Mutating a minibinder against a UBC core domain-containing protein

The target was a eukaryotic UBC core domain-containing protein.

Target sequence: MSGAIVIPRNFKLLEELEASEKGTGDMSVSMGLVDSDDIFLTEWNGSILGPPGTIYDSRLYELRISCGPDYPAVPPVVRFVSKINLSSVNASNGSVDRSLPALANWNRSSTIESVLVGLRQAMNSPQNRRLAQPPEGTMF

Starting binder sequence: KHHSKKYRRLKREAKNYARASMKIFKSLFQAIKRFVKKFGDSKKDELQKLLDNSQAIMDALMAKQTELEAMVAAAA

Folding the sequences together gives this model.
Amino acid sequence: MSGAIVIPRNFKLLEELEASEKGTGDMSVSMGLVDSDDIFLTEWNGSILGPPGTIYDSRLYELRISCGPDYPAVPPVVRFVSKINLSSVNASNGSVDRSLPALANWNRSSTIESVLVGLRQAMNSPQNRRLAQPPEGTMF
Amino acid sequence: KHHSKKYRRLKREAKNYARASMKIFKSLFQAIKRFVKKFGDSKKDELQKLLDNSQAIMDALMAKQTELEAMVAAAA
Repeated sequence: MSGAIVIPRNFKLLEELEASEKGTGDMSVSMGLVDSDDIFLTEWNGSILGPPGTIYDSRLYELRISCGPDYPAVPPVVRFVSKINLSSVNASNGSVDRSLPALANWNRSSTIESVLVGLRQAMNSPQNRRLAQPPEGTMF
Repeated sequence: KHHSKKYRRLKREAKNYARASMKIFKSLFQAIKRFVKKFGDSKKDELQKLLDNSQAIMDALMAKQTELEAMVAAAA
């Protein structure tokens, strides 16, 4: 590590935690630790409010996000807990595929919030915005 | 699941340790932010030392937490 400053995984995730607690990002998504005392910073909850004018409108979608030891060099693993029919999401178990643009274009400056925002953007796309949905409140 | 007094004591100790550890993590993070705000790029070697020392503290806390959680699991 010759001369370059290396920002560890934990400091990046603590920055994301601080931002989530202060609510400085997109108000239509939220995130937080599953356990507020999880010092490994591995397991996160996420929420997405379905965009107005779409079939997702006013539905609150819950997600689980796992940040492995190589985060942020490696993107998080993301799955929906709330049932959803959405492109790039496995219809059987809710896992979010790497074909989602926010994951396909992942880089070290990407964040958990950027994935949640990317999923919400996908809900609003012509491909997805009228896609028939499972009953509200059901879970994978 | 049925839980013994030993299990409940160990579970509480592990939780208390995690809570205290998270406060330390957040304090170290704030110290790094203050250092960067005050000095920017002008003290890179000192910043690297602060980051390395902070990570060593975090690693020690995570190692102890792992040990405590293993003891809880064994008592379950």

Every structure and every effect on binding described here was a computational prediction, and none was measured.

1. Relative to the starting design, M22D with K33P greatly weakened the predicted association with the target. Binder Met22 had rested against the target's Asp37 and Ile39, and binder Lys33 had formed a salt bridge with target Glu18. The variant could not be placed reliably. Aspartate may have been repelled by the target's acidic loop, while proline removed a positive charge and tends to disrupt helices. Either could have been responsible.

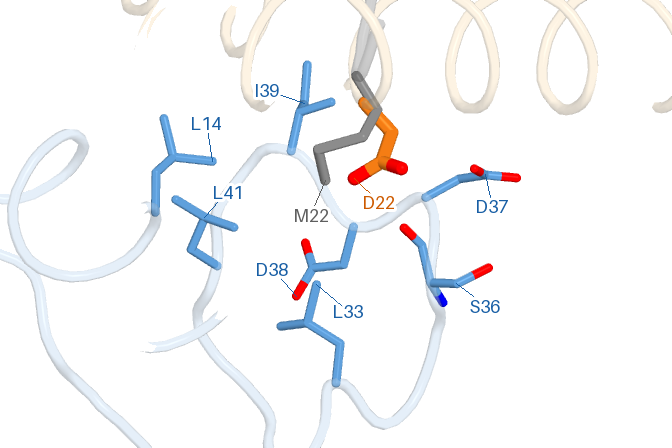
M22D, laid onto the earlier design's pose near target Asp37, Asp38 and Ile39, with the old side chain gray, the new one orange and target residues blue. The close-ups each come from a single predicted structure, whose polar contacts are dashed; the text goes by what most predictions agree on, which may be fewer bonds.

2. The predicted verdict on K15R with F29Y was a neutral change. Tyr29 kept the phenylalanine's contacts with target Phe11, Leu14, Glu15 and Glu18, and added a hydrogen bond to Glu18. Arg15, however, only grazed target Asp37, whereas the lysine had formed salt bridges with Asp35 and Asp37. Gain and loss may have cancelled, or both may have mattered little. Neither mutation was kept.

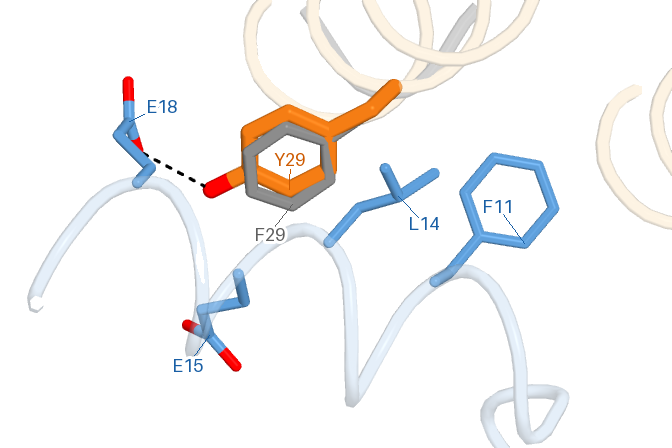
F29Y beside target Phe11, Leu14, Glu15 and Glu18.

3. Put simply, F25L was predicted to make the binder stick less tightly. Phe25, in the binder's first helix, had spanned the target's helical Leu14 and loop residue Ile39. Leucine reached only Ile39. Both side chains are hydrophobic, so the loss probably reflected a poorer fit to this nonpolar surface. Phenylalanine stayed.

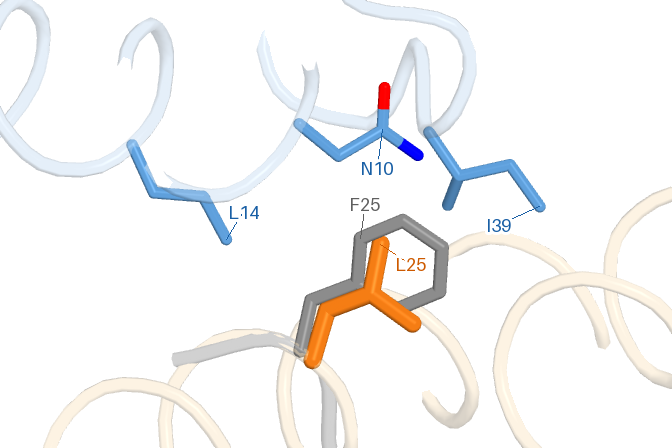
F25L near target Asn10, Leu14 and Ile39.

4. The binder bearing M62E and T66I was expected to stick about as well as the best design so far. Both positions lay in its second helix. Glu62 still lay against target Ile39 and Phe40, as methionine had, and Ile66 made fuller contact with Phe40 than threonine did. Better nonpolar packing may have offset the cost of a charge beside hydrophobic residues. The pair was not adopted.

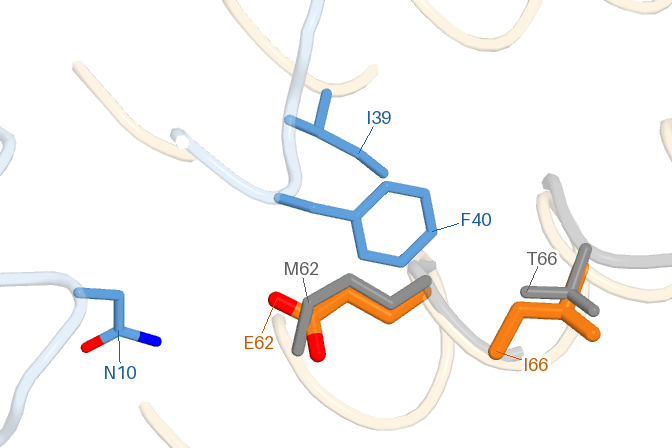
M62E and T66I near target Asn10, Ile39 and Phe40.

5. M22Y amounted to a large downgrade in predicted binding. Methionine had fitted against target Asp37 and Ile39, but the tyrosine variant had no trustworthy placement, so its contacts could not be read. A rigid, bulky ring plausibly failed to fit where a slender, flexible chain had. Met22 was retained.

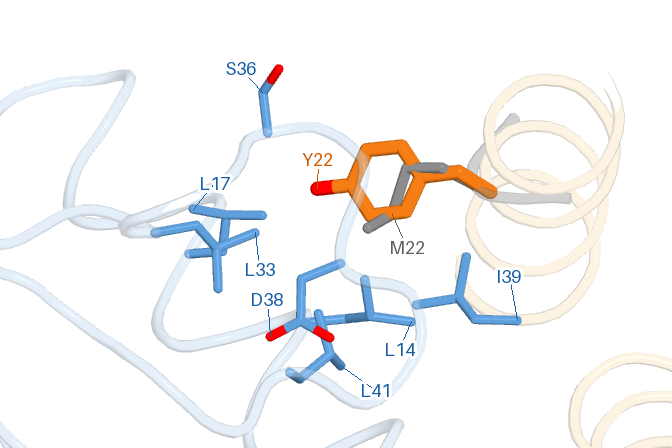
M22Y among target Leu14, Leu17, Ser36, Ile39 and Leu41.

6. F25M with T66I came out as a predicted improvement on the best design so far. Met25 touched both target Leu14 and Ile39, like the phenylalanine it replaced, and Ile66 again turned threonine's glancing contact with target Phe40 into proper packing. Methionine's flexibility and isoleucine's larger nonpolar surface could each have helped. Neither was tried alone, so the credit belonged to the pair, and both were carried forward.

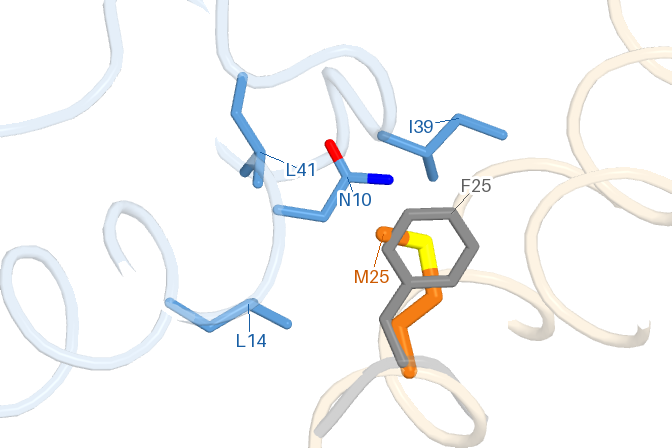
F25M near target Asn10, Leu14, Ile39 and Leu41.

7. Relative to the best design so far, D52N with K64G strengthened the modelled association. Neither position, both in the binder's second helix, touched the target consistently before or after. Elsewhere, binder Gln55 gained contact with target Pro8, while binder Lys15 lost its salt bridges to target Asp35 and Asp37. These contacts did not explain the gain, and glycine usually destabilizes a helix, so the result offered no general rule. Both mutations were kept.

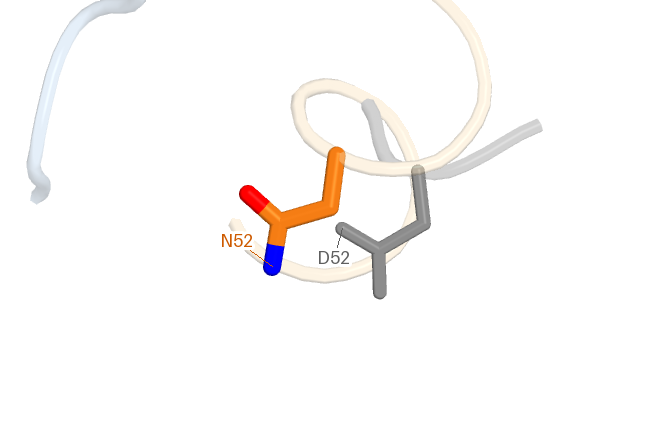
D52N, with no target residue close enough to be drawn.

8. In summary, F29L with M62E was computed to be neutral. The smaller Leu29 held on to target Phe11 and Leu14 but no longer reached Glu15 or Glu18. Glu62 kept target Phe40 and let go of Ile39. Binder Gln48 also lost a hydrogen bond to the backbone of target Val6, and binder Leu51 lost contact with target Pro8. The nonpolar contacts that survived were apparently sufficient. Neither mutation was adopted.

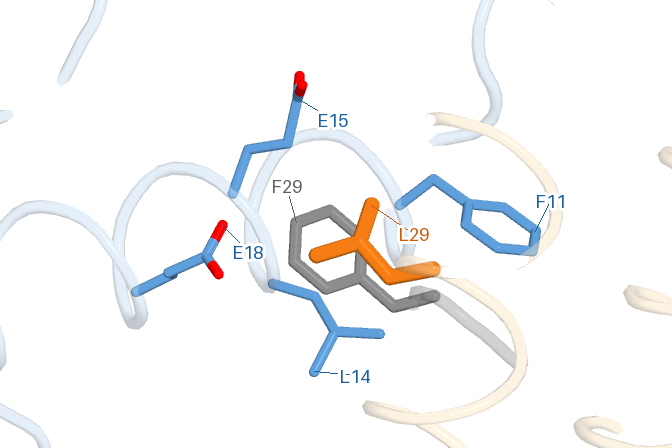
F29L beside target Phe11, Leu14, Glu15 and Glu18.

9. A18D with M62I made the binder stick less tightly in the prediction. Binder Ala18 had only brushed target Asp37 and Ile39. Aspartate pressed against Asp37 and hydrogen-bonded to the backbone of Ile39, but it also brought a negative charge close to target Asp35. Ile62 preserved methionine's contacts with target Ile39 and Phe40, while binder Leu51 lost target Pro8. Charge repulsion was a plausible cause, though the mutations were not separated. Both were dropped.

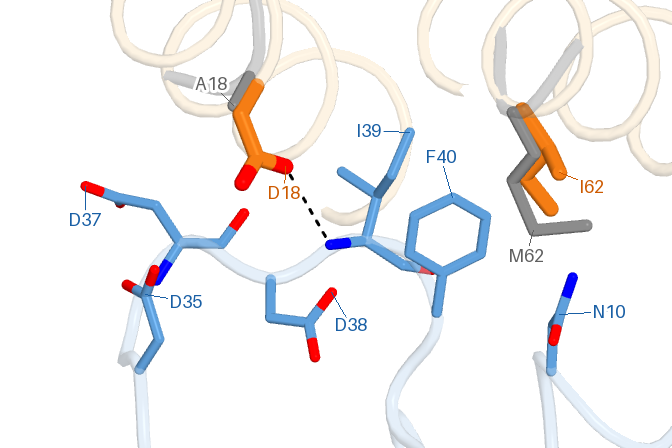
M62I and A18D near target Asp35, Asp37, Ile39 and Phe40.

10. The binder bearing M25I was predicted to hold the target about as well as the best design so far. In that design Met25 now contacted only target Ile39, and isoleucine reached Leu14 as well. Meanwhile, binder Gln48, Gln55 and Met58 lost their respective contacts with target Val6, Pro8 and Asn10. Touching Leu14 from position 25 thus did not guarantee a gain, and the fit of the whole interface probably mattered. Met25 stayed.

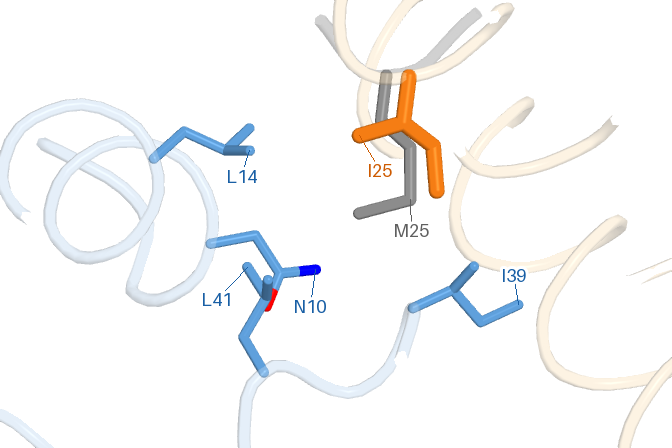
M25I near target Asn10, Leu14, Ile39 and Leu41.

11. E13I with F29L was a neutral pair for computed binding. Binder position 13 made no lasting contact with the target as either residue. Leu29 lay against target Phe11, Leu14 and Glu15, giving up only Glu18. As in trial 8, this suggested that position 29 needed hydrophobic coverage of Phe11 and Leu14 more than an aromatic ring. The pair was not kept.

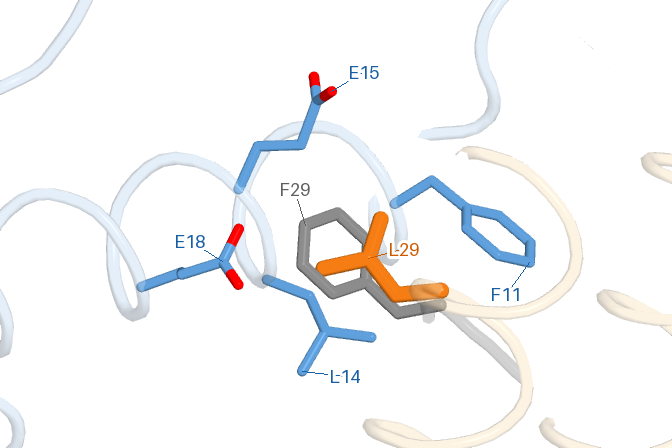
F29L near target Phe11, Leu14, Glu15 and Glu18.

12. L51T registered no real change in predicted binding from the best design so far. Threonine, though smaller and more polar, maintained leucine's contacts with target Pro8 and Phe11, perhaps through its methyl group. Binder Gln48 lost its hydrogen bond to the target's Val6 backbone at no evident cost. Leu51 remained.

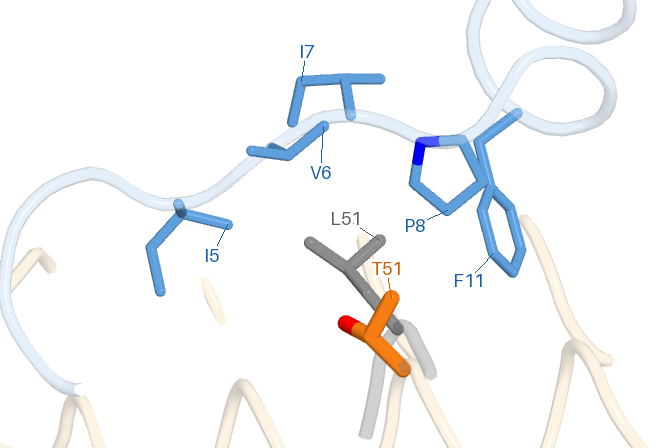
L51T beside target Ile5, Val6, Ile7, Pro8 and Phe11.

13. Relative to the best design so far, K26R with L61Q did not appreciably alter the predicted association. Arg26 preserved lysine's positive charge and its salt bridge with target Glu21. Gln61, like leucine, merely skimmed target Ile39. Binder Gln55 lost target Pro8 and binder Met58 lost target Leu14, but a conservative swap and a peripheral one seemed to disturb little that mattered. Neither was adopted.

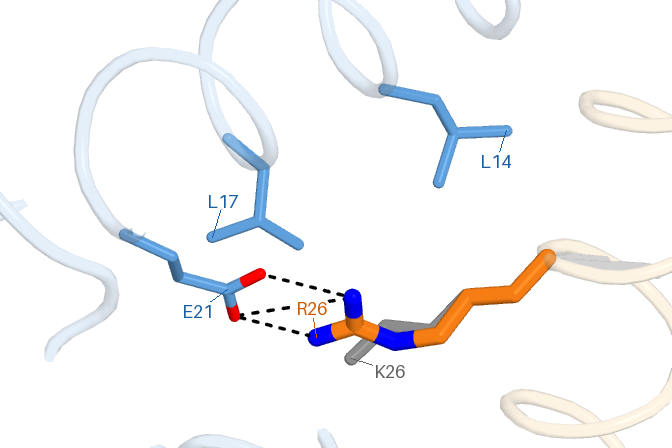
K26R near target Leu14, Leu17 and Glu21.

14. The verdict on M22Y, now made in the updated binder, was a large predicted setback. Tyrosine gave up methionine's close packing with target Asp37 and Ile39 for faint contacts with Leu17, Ser36, Ile39 and Leu41. Binder Met58 also lost target Leu14. Together with trial 5, this suggested that the ring could not settle into the available space. Met22 stayed.

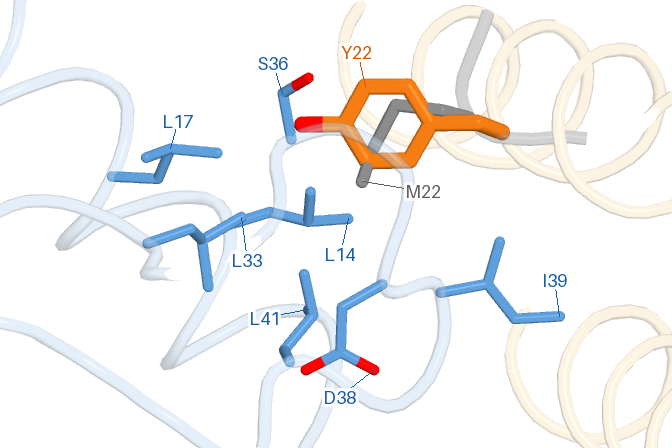
M22Y surrounded by target Leu17, Ser36, Ile39 and Leu41.

15. Put simply, M22V was expected to loosen the binder's hold. Valine touched the same target residues as methionine, Asp37 and Ile39. Binder Met25 gained target Leu41, while binder Met58 lost target Leu14. The contacts alone did not account for the decline, but a short, branched side chain may have filled the site less well. With tyrosine also disfavored, shape seemed to matter here, and methionine was retained.

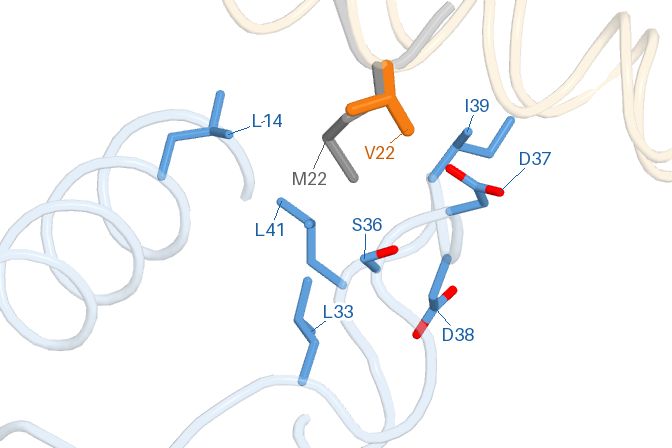
M22V near target Leu14, Asp37, Ile39 and Leu41.

16. The binder bearing M62W was modelled to stick about as well as the best design so far. Tryptophan kept methionine's contacts with target Ile39 and Phe40 and added a hydrogen bond to the Ile39 backbone. Binder Lys15 regained its salt bridge with target Asp37, but binder Gln48 lost its bond to target Val6, and binder Leu51 and Gln55 lost target Pro8. Position 62 apparently had room for bulk without profiting from it. Met62 remained.

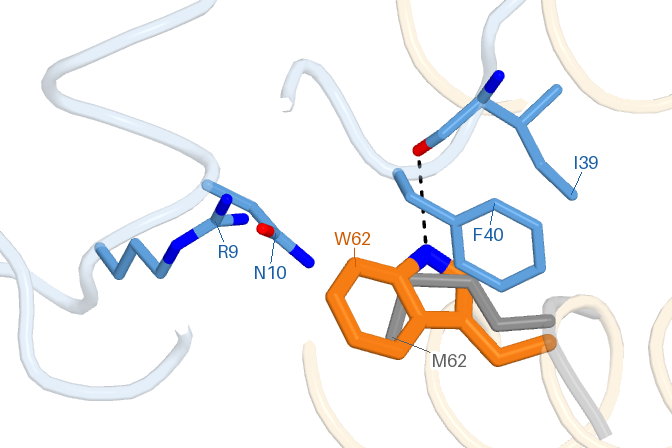
M62W beside target Arg9, Asn10, Ile39 and Phe40.

17. I32Y proved an upgrade to predicted binding. Ile32, in the binder's first helix, had contacted only target Phe11, whereas tyrosine reached Ile7 too. Binder Met25, Lys26 and Leu28 gained contacts with target Asn10, Leu14 and Phe11, respectively. Binder Phe29, Gln48 and Gln55 lost theirs with target Glu18, Val6 and Pro8. The larger ring probably covered more of the hydrophobic patch and helped seat the helix. This mutation was kept.

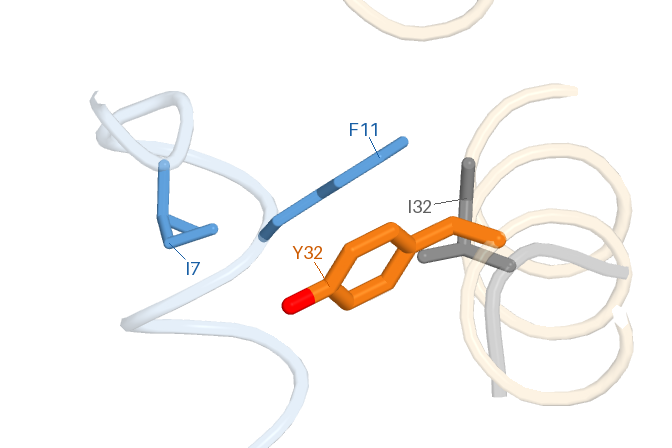
I32Y beside target Ile7 and Phe11.

The best design overall carried F25M, I32Y, D52N, K64G and T66I. It was predicted to bind far better than the starting design, with a confidently modelled interface.

Final binder sequence: KHHSKKYRRLKREAKNYARASMKIMKSLFQAYKRFVKKFGDSKKDELQKLLNNSQAIMDALMAGQIELEAMVAAAA

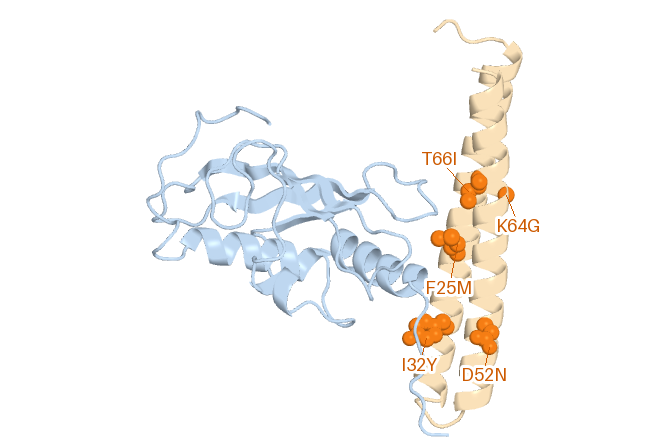
The final complex, with the target pale blue, the binder pale orange and side chains that differ from the start as orange spheres.

The predictions favored nonpolar coverage of two target regions. Around target Ile7, Pro8, Phe11 and Leu14, the binder used Leu28, Phe29, Tyr32, Leu51 and Met58. Tyrosine at 32 gave the only gain traced to a single mutation, while leucine at 29 and threonine at 51 were tolerated. Around target Ile39 and Phe40, the binder used Met22, Met25, Met62 and Ile66. Position 22 was the most demanding, preferring flexible methionine to tyrosine or valine. Position 25 did well with methionine or isoleucine, and position 62 accepted varied side chains.

At the edges, the favored design met the target's acidic residues with positive charges: binder Lys15 and Arg19 at Asp37, and binder Lys33 at Glu18. The predictions argued against a bulky ring or a short branched chain at binder position 22, and against leucine at 25. Less certainly, since these came in pairs, they disfavored aspartate at 18 or 22, facing the target's acidic loop, and proline at 33.